The target is a sulfite oxidase from Candidatus Kryptonia, possibly a single domain of the protein.

Target sequence: MPFFIVQHRHESNNCPAKNPELGQMLLKHLASAKDYKIEIKSEGVVDGSHRLFLFVESESRENVENFMKPFSQFGEVEILSASLCESVVERGGC

Starting minibinder sequence: GKIKSRSVGDYILIYKYEGDKIRVIVWNKDTGKWVDFYLDAEKYRNFDEDLARYLIRRFEEANQ

Predicted starting complex, target first:
């Protein structure tokens, strides 16, 4: 299944964590990933830098784009096609 | 512009004035369903509660 590394970045003055209701909606949204046909393998926010990373599996980039649409309101979203290190080694190249 | 929010009943509306447009999300807090769209910023200079309730009604009608 295709794998993606997703980064969301926002400025500190647009941080959704400063709004408790919005923060809870975003957590609920992350928990709903399977409704968008994606599986979140890991996620985390880099301390002090307002950057969220998601490591996800999905059949299509479009599903990831749709899932990340709400986050695009708060900053930039990058979606990178990616491979697990094991897969890169098995195929002999990046 | 700064991202702002307005909570009305079961919904949170998130909006941002971007030049001549307003980016808007109408988000149902119970179901997690949402829709996003743009509004004309010159027509809607103030994102007040009357506008928010109108947008919620439109969302509900579209999802019946």
């Amino acid at each position: 299944m295709p794998f993606f590394i997703v980064q969301h970045r926002h400025e500190s003055n647009n941080c959704p964590a400063k709004n408790p209701e919005l923060g809870q909606m975003l957590l609920k949204h992350l928990a709903s990933a399977k409704d968008y046909k994606i599986e979140i393998k890991s996620e985390g926010v880099v301390d002090g830098s307002h950057r969220l990373f998601l490591f996800v599996e999905s059949e299509s980039r479009e599903n990831v784009e749709n899932f990340m649409k709400p986050f695009s309101q708060f900053g930039e979203v990058e979606i990178l096609s990616a491979s697990l290190c094991e897969s890169v080694v098995e195929r002999g190249g990046c | 512009g700064k991202i702002k929010s307005r909570s009305v009943g079961d919904y949170i509306l998130i909006y941002k004035y971007e030049g001549d447009k307003i980016r808007v999300i109408v988000w149902n807090k119970d179901t997690g369903k949402w829709v996003d769209f743009y509004l004309d910023a010159e027509k809607y200079r103030n994102f007040d509660e009357d506008l928010a309730r109108y947008l919620i009604r439109r969302f509900e009608e579209a999802n019946q």

All structures and effects on binding described here are computed predictions, and none has been measured.

What happens when the starting binder receives Trp27Phe/Trp34Ile? Trp27, on its third strand, lies against the target's helical residues Met25, Leu26, His29 and Pro70. Trp34, on the fourth, hydrogen-bonds to target Tyr36 and rests on Lys69 and Pro70. The pair is predicted to be deleterious, and no reliable binding arrangement emerges. Both replacements are smaller and lack the indole NH, so lost surface and hydrogen bonding may matter, though neither substitution can be singled out.

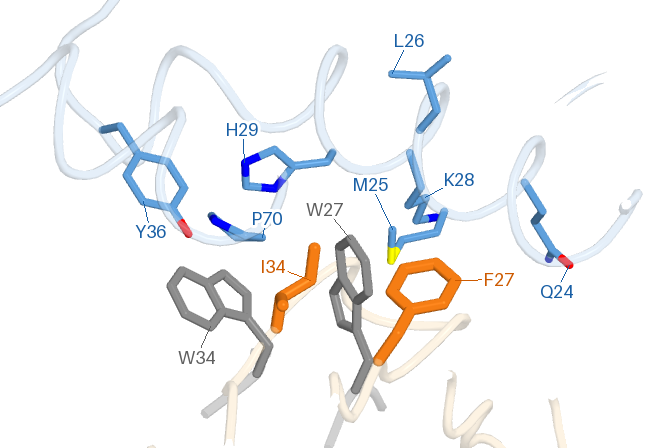
Trp27Phe/Trp34Ile near target Met25, Leu26, His29, Tyr36 and Pro70, with old side chains gray, new ones orange and target residues blue. Throughout, dashed lines are the polar contacts of just the one model drawn; the text goes by what most predictions agree on, which may be fewer bonds.

How does Trp27Leu/Lys29His fare? Besides Trp27, this replaces a binder loop lysine that forms a salt bridge with target Glu21 and leans on Met25. The modelled interface deteriorates, leaving the binder's placement uncertain. Leucine covers less surface than tryptophan, and histidine is shorter than lysine and mostly uncharged, so either could be responsible.

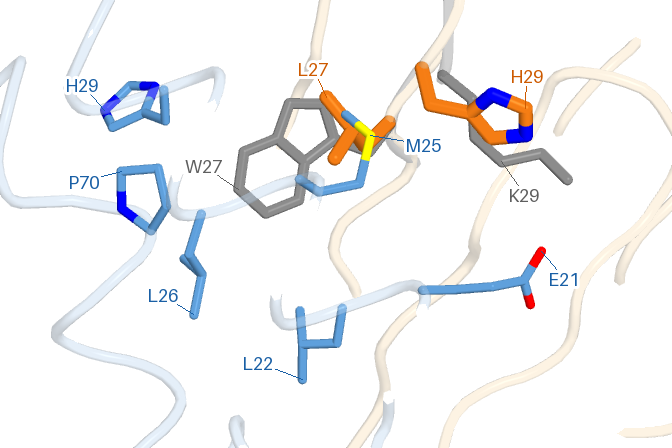
Trp27Leu/Lys29His, laid onto the earlier design's pose, beside target Glu21, Met25, Leu26 and His29.

What does Ser5Gln/Lys29Pro do? Ser5, on the binder's first strand, hydrogen-bonds to Asn19 in a target loop, while Lys29 pairs with target Glu21. This design is predicted to bind worse and finds no dependable pose. Proline removes the charge and constrains the loop's backbone, and glutamine may be too long to reproduce the serine's bond.

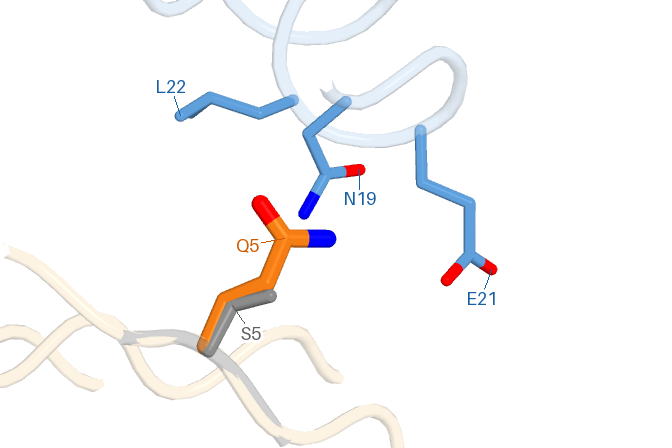
Ser5Gln, laid onto the earlier design's pose, near target Asn19, Glu21 and Leu22.

What is the effect of Ile14Val/Thr31Asp? Ile14, on the binder's second strand, touches target Leu22 and Phe74, and the loop residue Thr31 only grazes target Lys28. The change is predicted to be neutral, so the starting design remains the incumbent, the best so far. Val14 gives up Leu22 but keeps Phe74 and meets Gln73, adding a backbone hydrogen bond there, while Asp31 stays peripheral. Binder Arg23 and Lys29 gain backbone hydrogen bonds with target Gln73 and Lys28, respectively. Valine probably preserves enough of isoleucine's branched, nonpolar character.

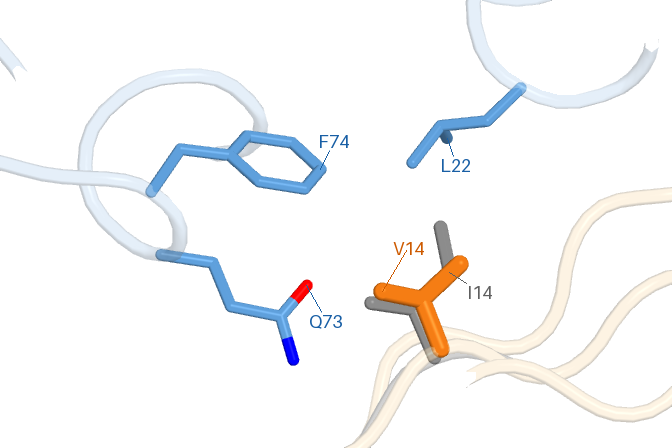
Ile14Val with target Leu22, Gln73 and Phe74.

How does the complex respond to Ile12Val/Lys29Gly? Binder Ile12, on the second strand, sits against target Glu21 and Met25, the same residues that Lys29 reaches. The substitutions are predicted to destabilize the complex, and the binder cannot be placed with confidence. Valine trims only a methyl group, whereas glycine removes a whole side chain and its salt bridge. That makes position 29 the likelier cause, though it is not isolated.

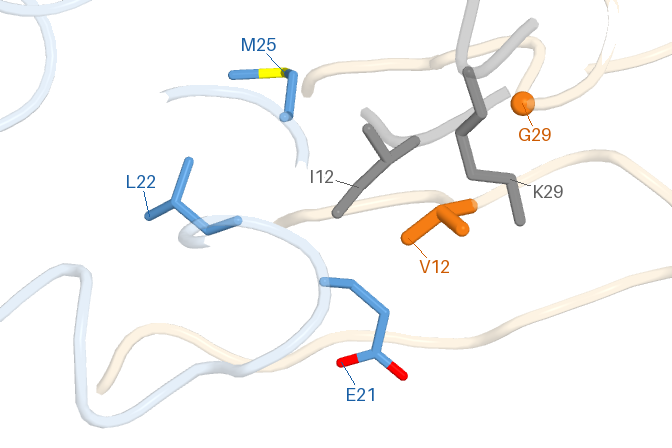
Ile12Val/Lys29Gly beside target Glu21, Leu22 and Met25.

What follows from Ser7Gly/Ile14Arg? Ser7, on the binder's first strand, hydrogen-bonds to target Glu21, and Ile14 contacts target Leu22 and Phe74. The design is predicted to bind worse, with no well-defined docking. Arginine brings a long, charged group to a nonpolar patch, while glycine loses the hydroxyl and may loosen the strand. Either could contribute.

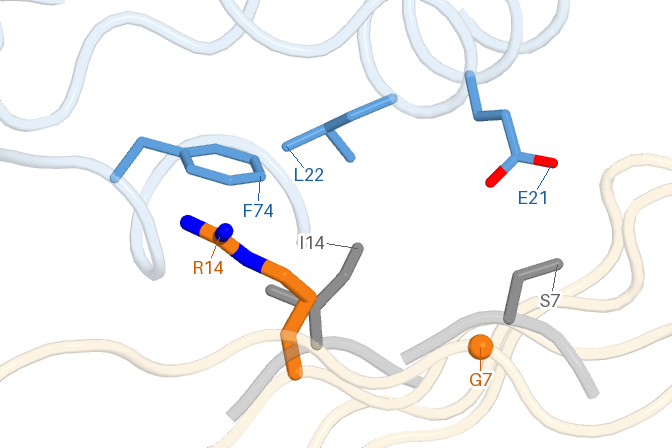
Ile14Arg/Ser7Gly near target Glu21, Leu22 and Phe74.

What about Ser7Asn, which replaces the same hydrogen-bond partner of target Glu21? The modelled interface is essentially unchanged, and the incumbent stays. Asn7 also bonds to Glu21, suggesting that one small polar donor can stand in for another here.

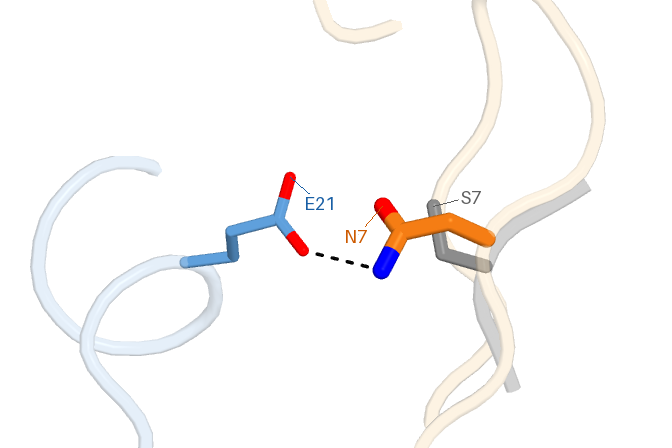
Ser7Asn next to target Glu21.

How does Gly1Pro/Lys29Ile compare with the incumbent? The binder's terminal Gly1 just brushes target Asn14, while Lys29 engages target Glu21 and Met25. The pair is predicted to be deleterious and yields no trustworthy pose. Isoleucine could offer nonpolar surface to Met25 but cannot pair with a carboxylate. With so little contact at position 1, the missing lysine is the more plausible explanation.

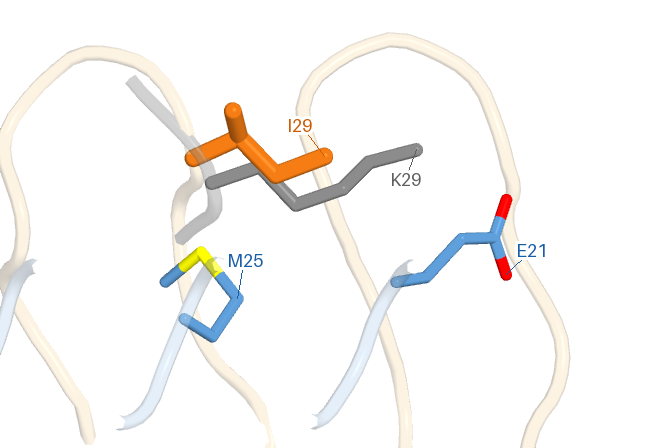
Lys29Ile with target Glu21 and Met25.

What comes of Val24Leu/Trp27Tyr? Val24, on the binder's third strand, has no consistent contact with the target, whereas Trp27 spans target Met25, Leu26, His29 and Pro70. The modelled interface deteriorates, and the binding geometry is left unresolved. Tyrosine is aromatic, but its single ring may not cover what the indole does. Leu24 might also disturb the binder's own fold.

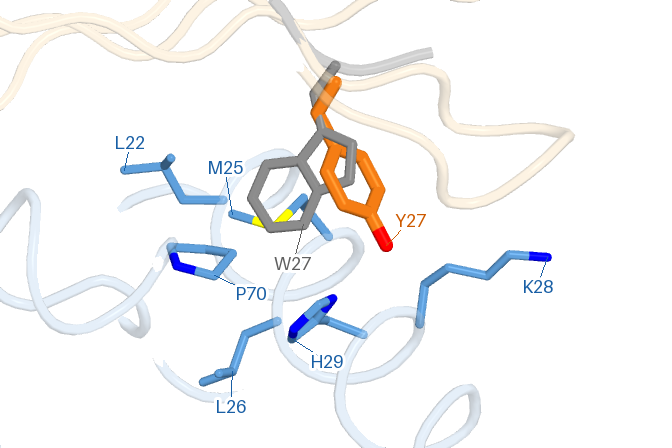
Trp27Tyr among target Met25, Leu26, His29 and Pro70.

What does Val24Gly/Lys29Leu bring? Binder Val24 has no regular target partner, and Lys29 supplies the salt bridge to target Glu21. The design is predicted to bind worse, without a credible docked position. Leucine cannot replace the charge, and glycine may weaken the strand. Every design lacking Lys29 so far has lost ground, which points to the lysine, although each has carried a second substitution.

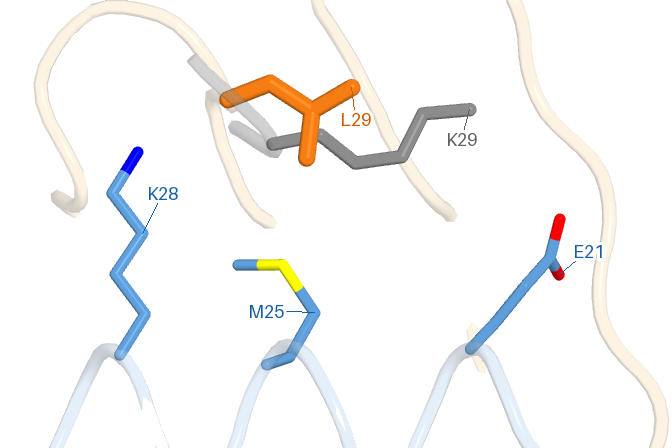
Lys29Leu near target Glu21, Met25 and Lys28.

Where does Ile12Thr/Val24Ser lead? Binder Ile12 touches target Glu21 and Met25, while Val24 makes no lasting contact. The outcome is predicted to be neutral, and the starting design is retained. Thr12 keeps only Glu21, and Ser24 makes a backbone hydrogen bond with target Gln73. Binder Trp27 loses target Leu26 and Pro70, but Ile3, Ser5 and Ile25 pick up target Asn19, Glu21 and Met25, respectively. The gains and losses appear to balance.

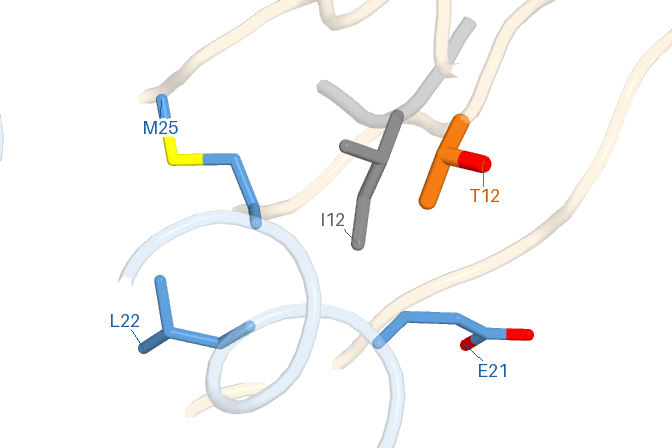
Ile12Thr with target Glu21, Leu22 and Met25.

What happens with Ile25Phe? This residue of the binder's third strand rests against Pro70 and Gln73 in a target helix. The modelled interface improves greatly, and the design becomes the incumbent. Phe25 keeps both partners and extends to target Lys69. Binder Lys29 adds packing with target Glu21 and a backbone hydrogen bond with Lys28, while Ile14 loses target Leu22 and Arg23 no longer packs against Gln73. The broad ring probably covers the proline and the neighboring side-chain stems better than isoleucine can.

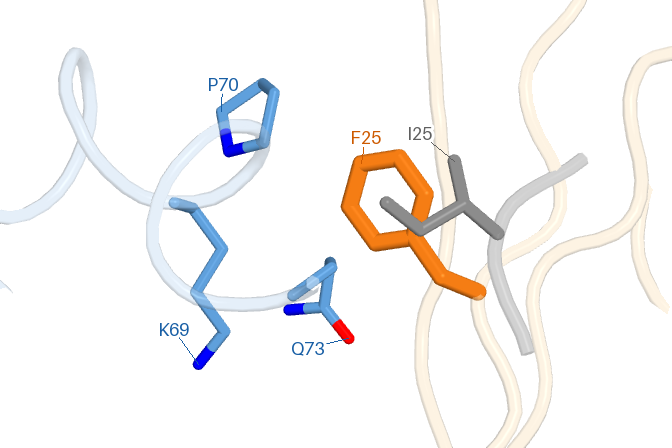
Ile25Phe against target Lys69, Pro70 and Gln73.

What does Gly1Asn/Ile3Val do on top of Phe25? In the incumbent's N-terminal loop, Gly1 has no steady partner and Ile3 touches target Asn14 and Phe74. The pair is predicted to be beneficial and is carried forward. Val3 keeps both contacts and makes a backbone hydrogen bond with Asn14, which Asn1 lightly touches. Binder Ile14 also regains target Leu22. The smaller valine may let the terminus settle more closely, but the credit cannot be divided between the substitutions.

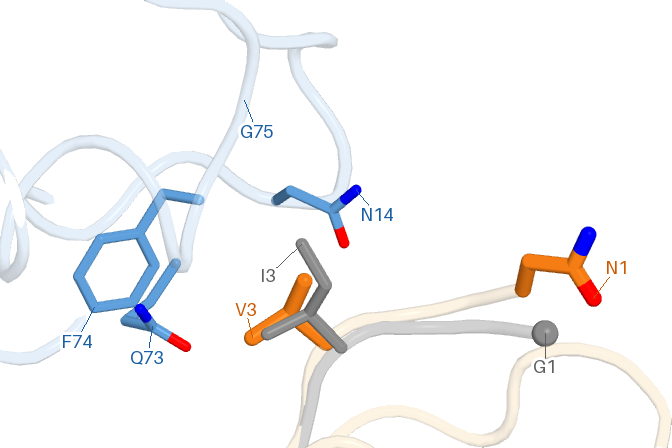
Ile3Val/Gly1Asn near target Asn14, Gln73, Phe74 and Gly75.

How does Ile14Thr affect this incumbent, whose Ile14 lies against target Leu22 and Phe74? It is predicted to destabilize the complex. Thr14 retains Leu22 and hydrogen-bonds to target Gln73, but loses Phe74. Binder Arg23 gives up its own hydrogen bonds to Gln73 and approaches the like charge of target Lys69, while Ile12 loses Leu22. Gains at binder Val3 and Ser5 evidently do not compensate. Since the similarly shaped valine was tolerated in an earlier design, polarity is the likely problem.

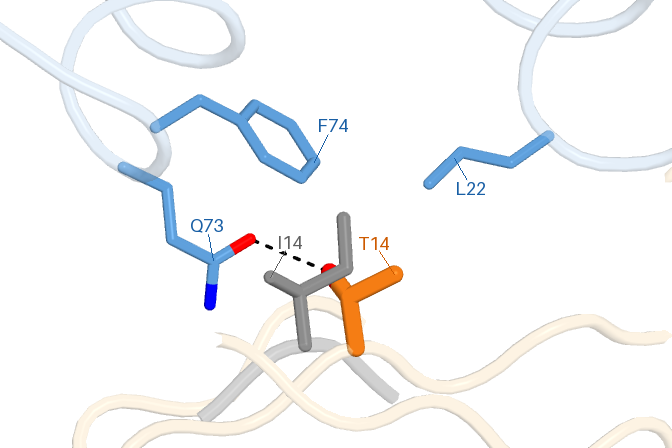
Ile14Thr with target Leu22, Gln73 and Phe74.

What is the result of Val3Ala/Ile14Phe? Both binder residues contact target Phe74, with Val3 also holding Asn14 and Ile14 reaching Leu22. The design is predicted to bind worse. Both positions trade these partners for target Gln73, Ala3 through a hydrogen bond between backbones and Phe14 through packing. Binder Trp27 also gains target Leu22 but loses His29. Alanine may be too short, or phenylalanine too bulky, to maintain the fit around Phe74.

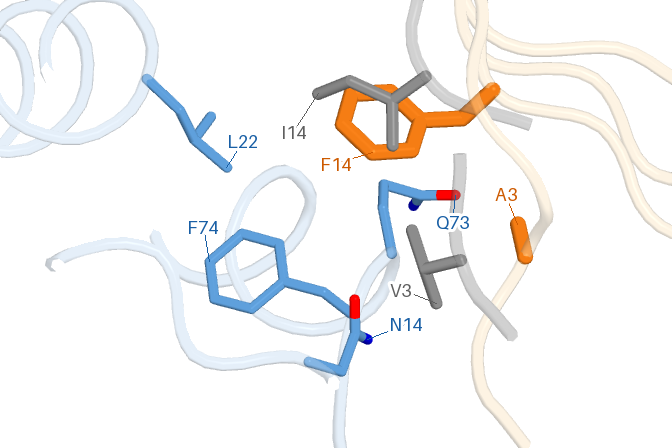
Ile14Phe/Val3Ala near target Asn14, Leu22, Gln73 and Phe74.

How does Arg23Tyr turn out? In the incumbent, this third-strand arginine hydrogen-bonds to both the backbone and the side chain of target Gln73. The modelled interface deteriorates. Tyr23 lies against Gln73 without those bonds, and binder Ile14 loses target Leu22, although Asn1 gains a backbone hydrogen bond with target Asn14. A rigid ring may suit this polar spot less well than a flexible side chain, and may shift the neighboring packing.

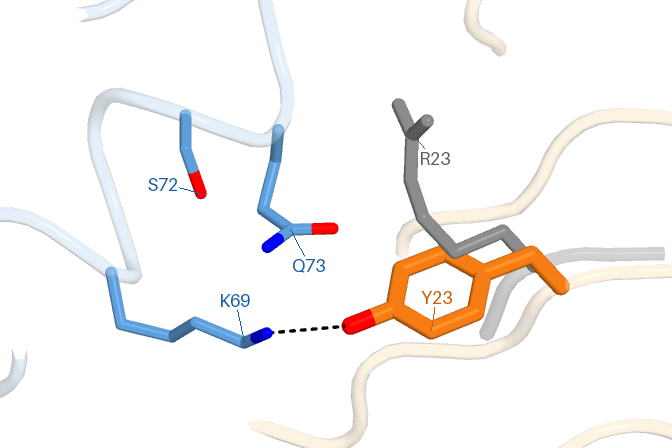
Arg23Tyr beside target Lys69, Ser72 and Gln73.

What does Trp27Met do by itself? Binder Trp27 still bridges target Met25, Leu26, His29 and Pro70. The substitution is predicted to be strongly deleterious, and no convincing pose remains. Methionine is nonpolar but narrow and flexible, so it probably cannot replace a broad, rigid indole across two helices. This isolates position 27 and fits the earlier declines in designs carrying phenylalanine, leucine or tyrosine there.

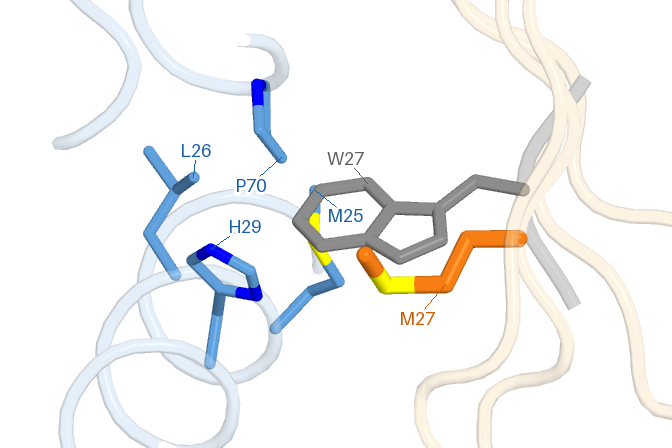
Trp27Met among target Met25, Leu26, His29 and Pro70.

And what of Trp27Met/Trp34Gln, which also replaces the binder tryptophan resting on target Lys69 and Pro70? This design is predicted to bind far worse than the incumbent, again with no settled placement. Glutamine offers less nonpolar surface, but Trp27Met alone already causes a large decline, so little can be concluded about position 34.

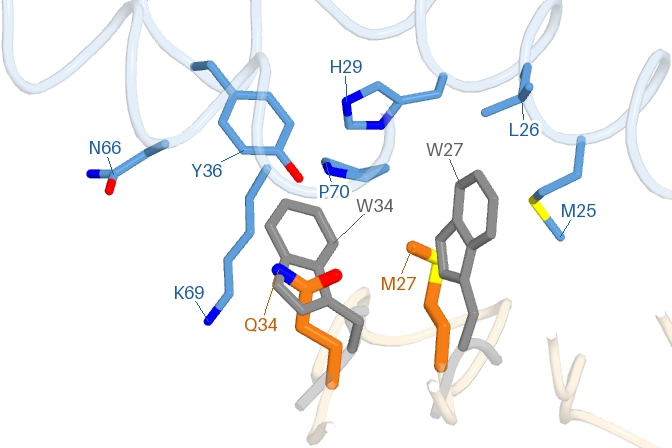
Trp34Gln/Trp27Met near target Met25, Leu26, His29, Lys69 and Pro70.

What changes with Lys2Leu/Lys16Arg? Binder Lys2 skims the target loop at Asn13 and Asn14, and Lys16, on the second strand, has no persistent contact. The pair is predicted to stabilize the complex, and the design becomes the incumbent. Leu2 settles against Asn13, Arg16 lightly touches target Ser72 through Gly75, and binder Asn1 gains a backbone hydrogen bond with Asn14. Binder Arg23 loses its hydrogen bonds to target Gln73, so these appear dispensable in this setting. A better-seated N-terminus may explain the gain, though neither substitution is tested alone.

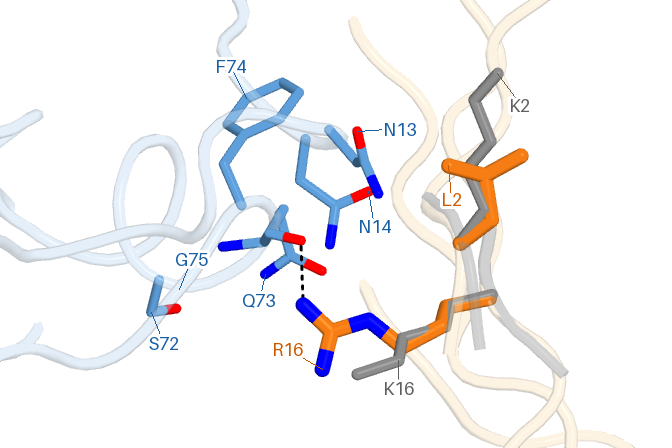
Lys2Leu/Lys16Arg near target Asn13, Asn14, Ser72, Gln73, Phe74 and Gly75.

This design is the best overall, carrying Gly1Asn/Lys2Leu/Ile3Val/Lys16Arg/Ile25Phe. Its interface is modelled with confidence, and it is predicted to bind far better than the starting design.

Final sequence: NLVKSRSVGDYILIYRYEGDKIRVFVWNKDTGKWVDFYLDAEKYRNFDEDLARYLIRRFEEANQ

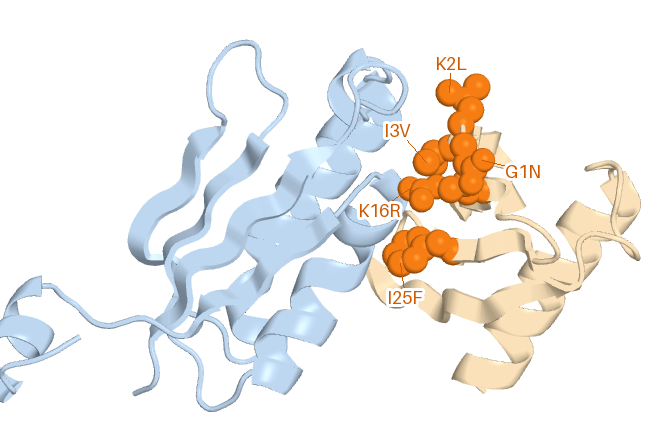
The whole final complex, with the target pale blue, the binder pale orange and side chains that differ from the start as orange spheres.

The predictions favor a binder that lays broad aromatic side chains across this target's helices. The clearest cases are Trp27, over target Met25, Leu26, His29 and Pro70, and Phe25, over target Lys69, Pro70 and Gln73. Binder Trp34 adds packing there and a hydrogen bond to target Tyr36, though its contribution is never isolated. Around target Phe74, the predictions favor branched nonpolar residues, with valine at binder position 3 and isoleucine at 14, where valine also seems tolerated. Binder Ile12 covers target Glu21, Leu22 and Met25 but appears less demanding.

Polar contacts border this core. The favored design pairs its Lys29 with target Glu21 and its Asp36 with target Lys69, and makes backbone hydrogen bonds with target Lys28 and Asn14, while its Leu2 rests against target Asn13. The predictions argue against a smaller residue at binder position 27, threonine at 14 and tyrosine at 23. More tentatively, because the evidence comes from paired substitutions, they also disfavor a charged or bulky residue at 14 and giving up Lys29.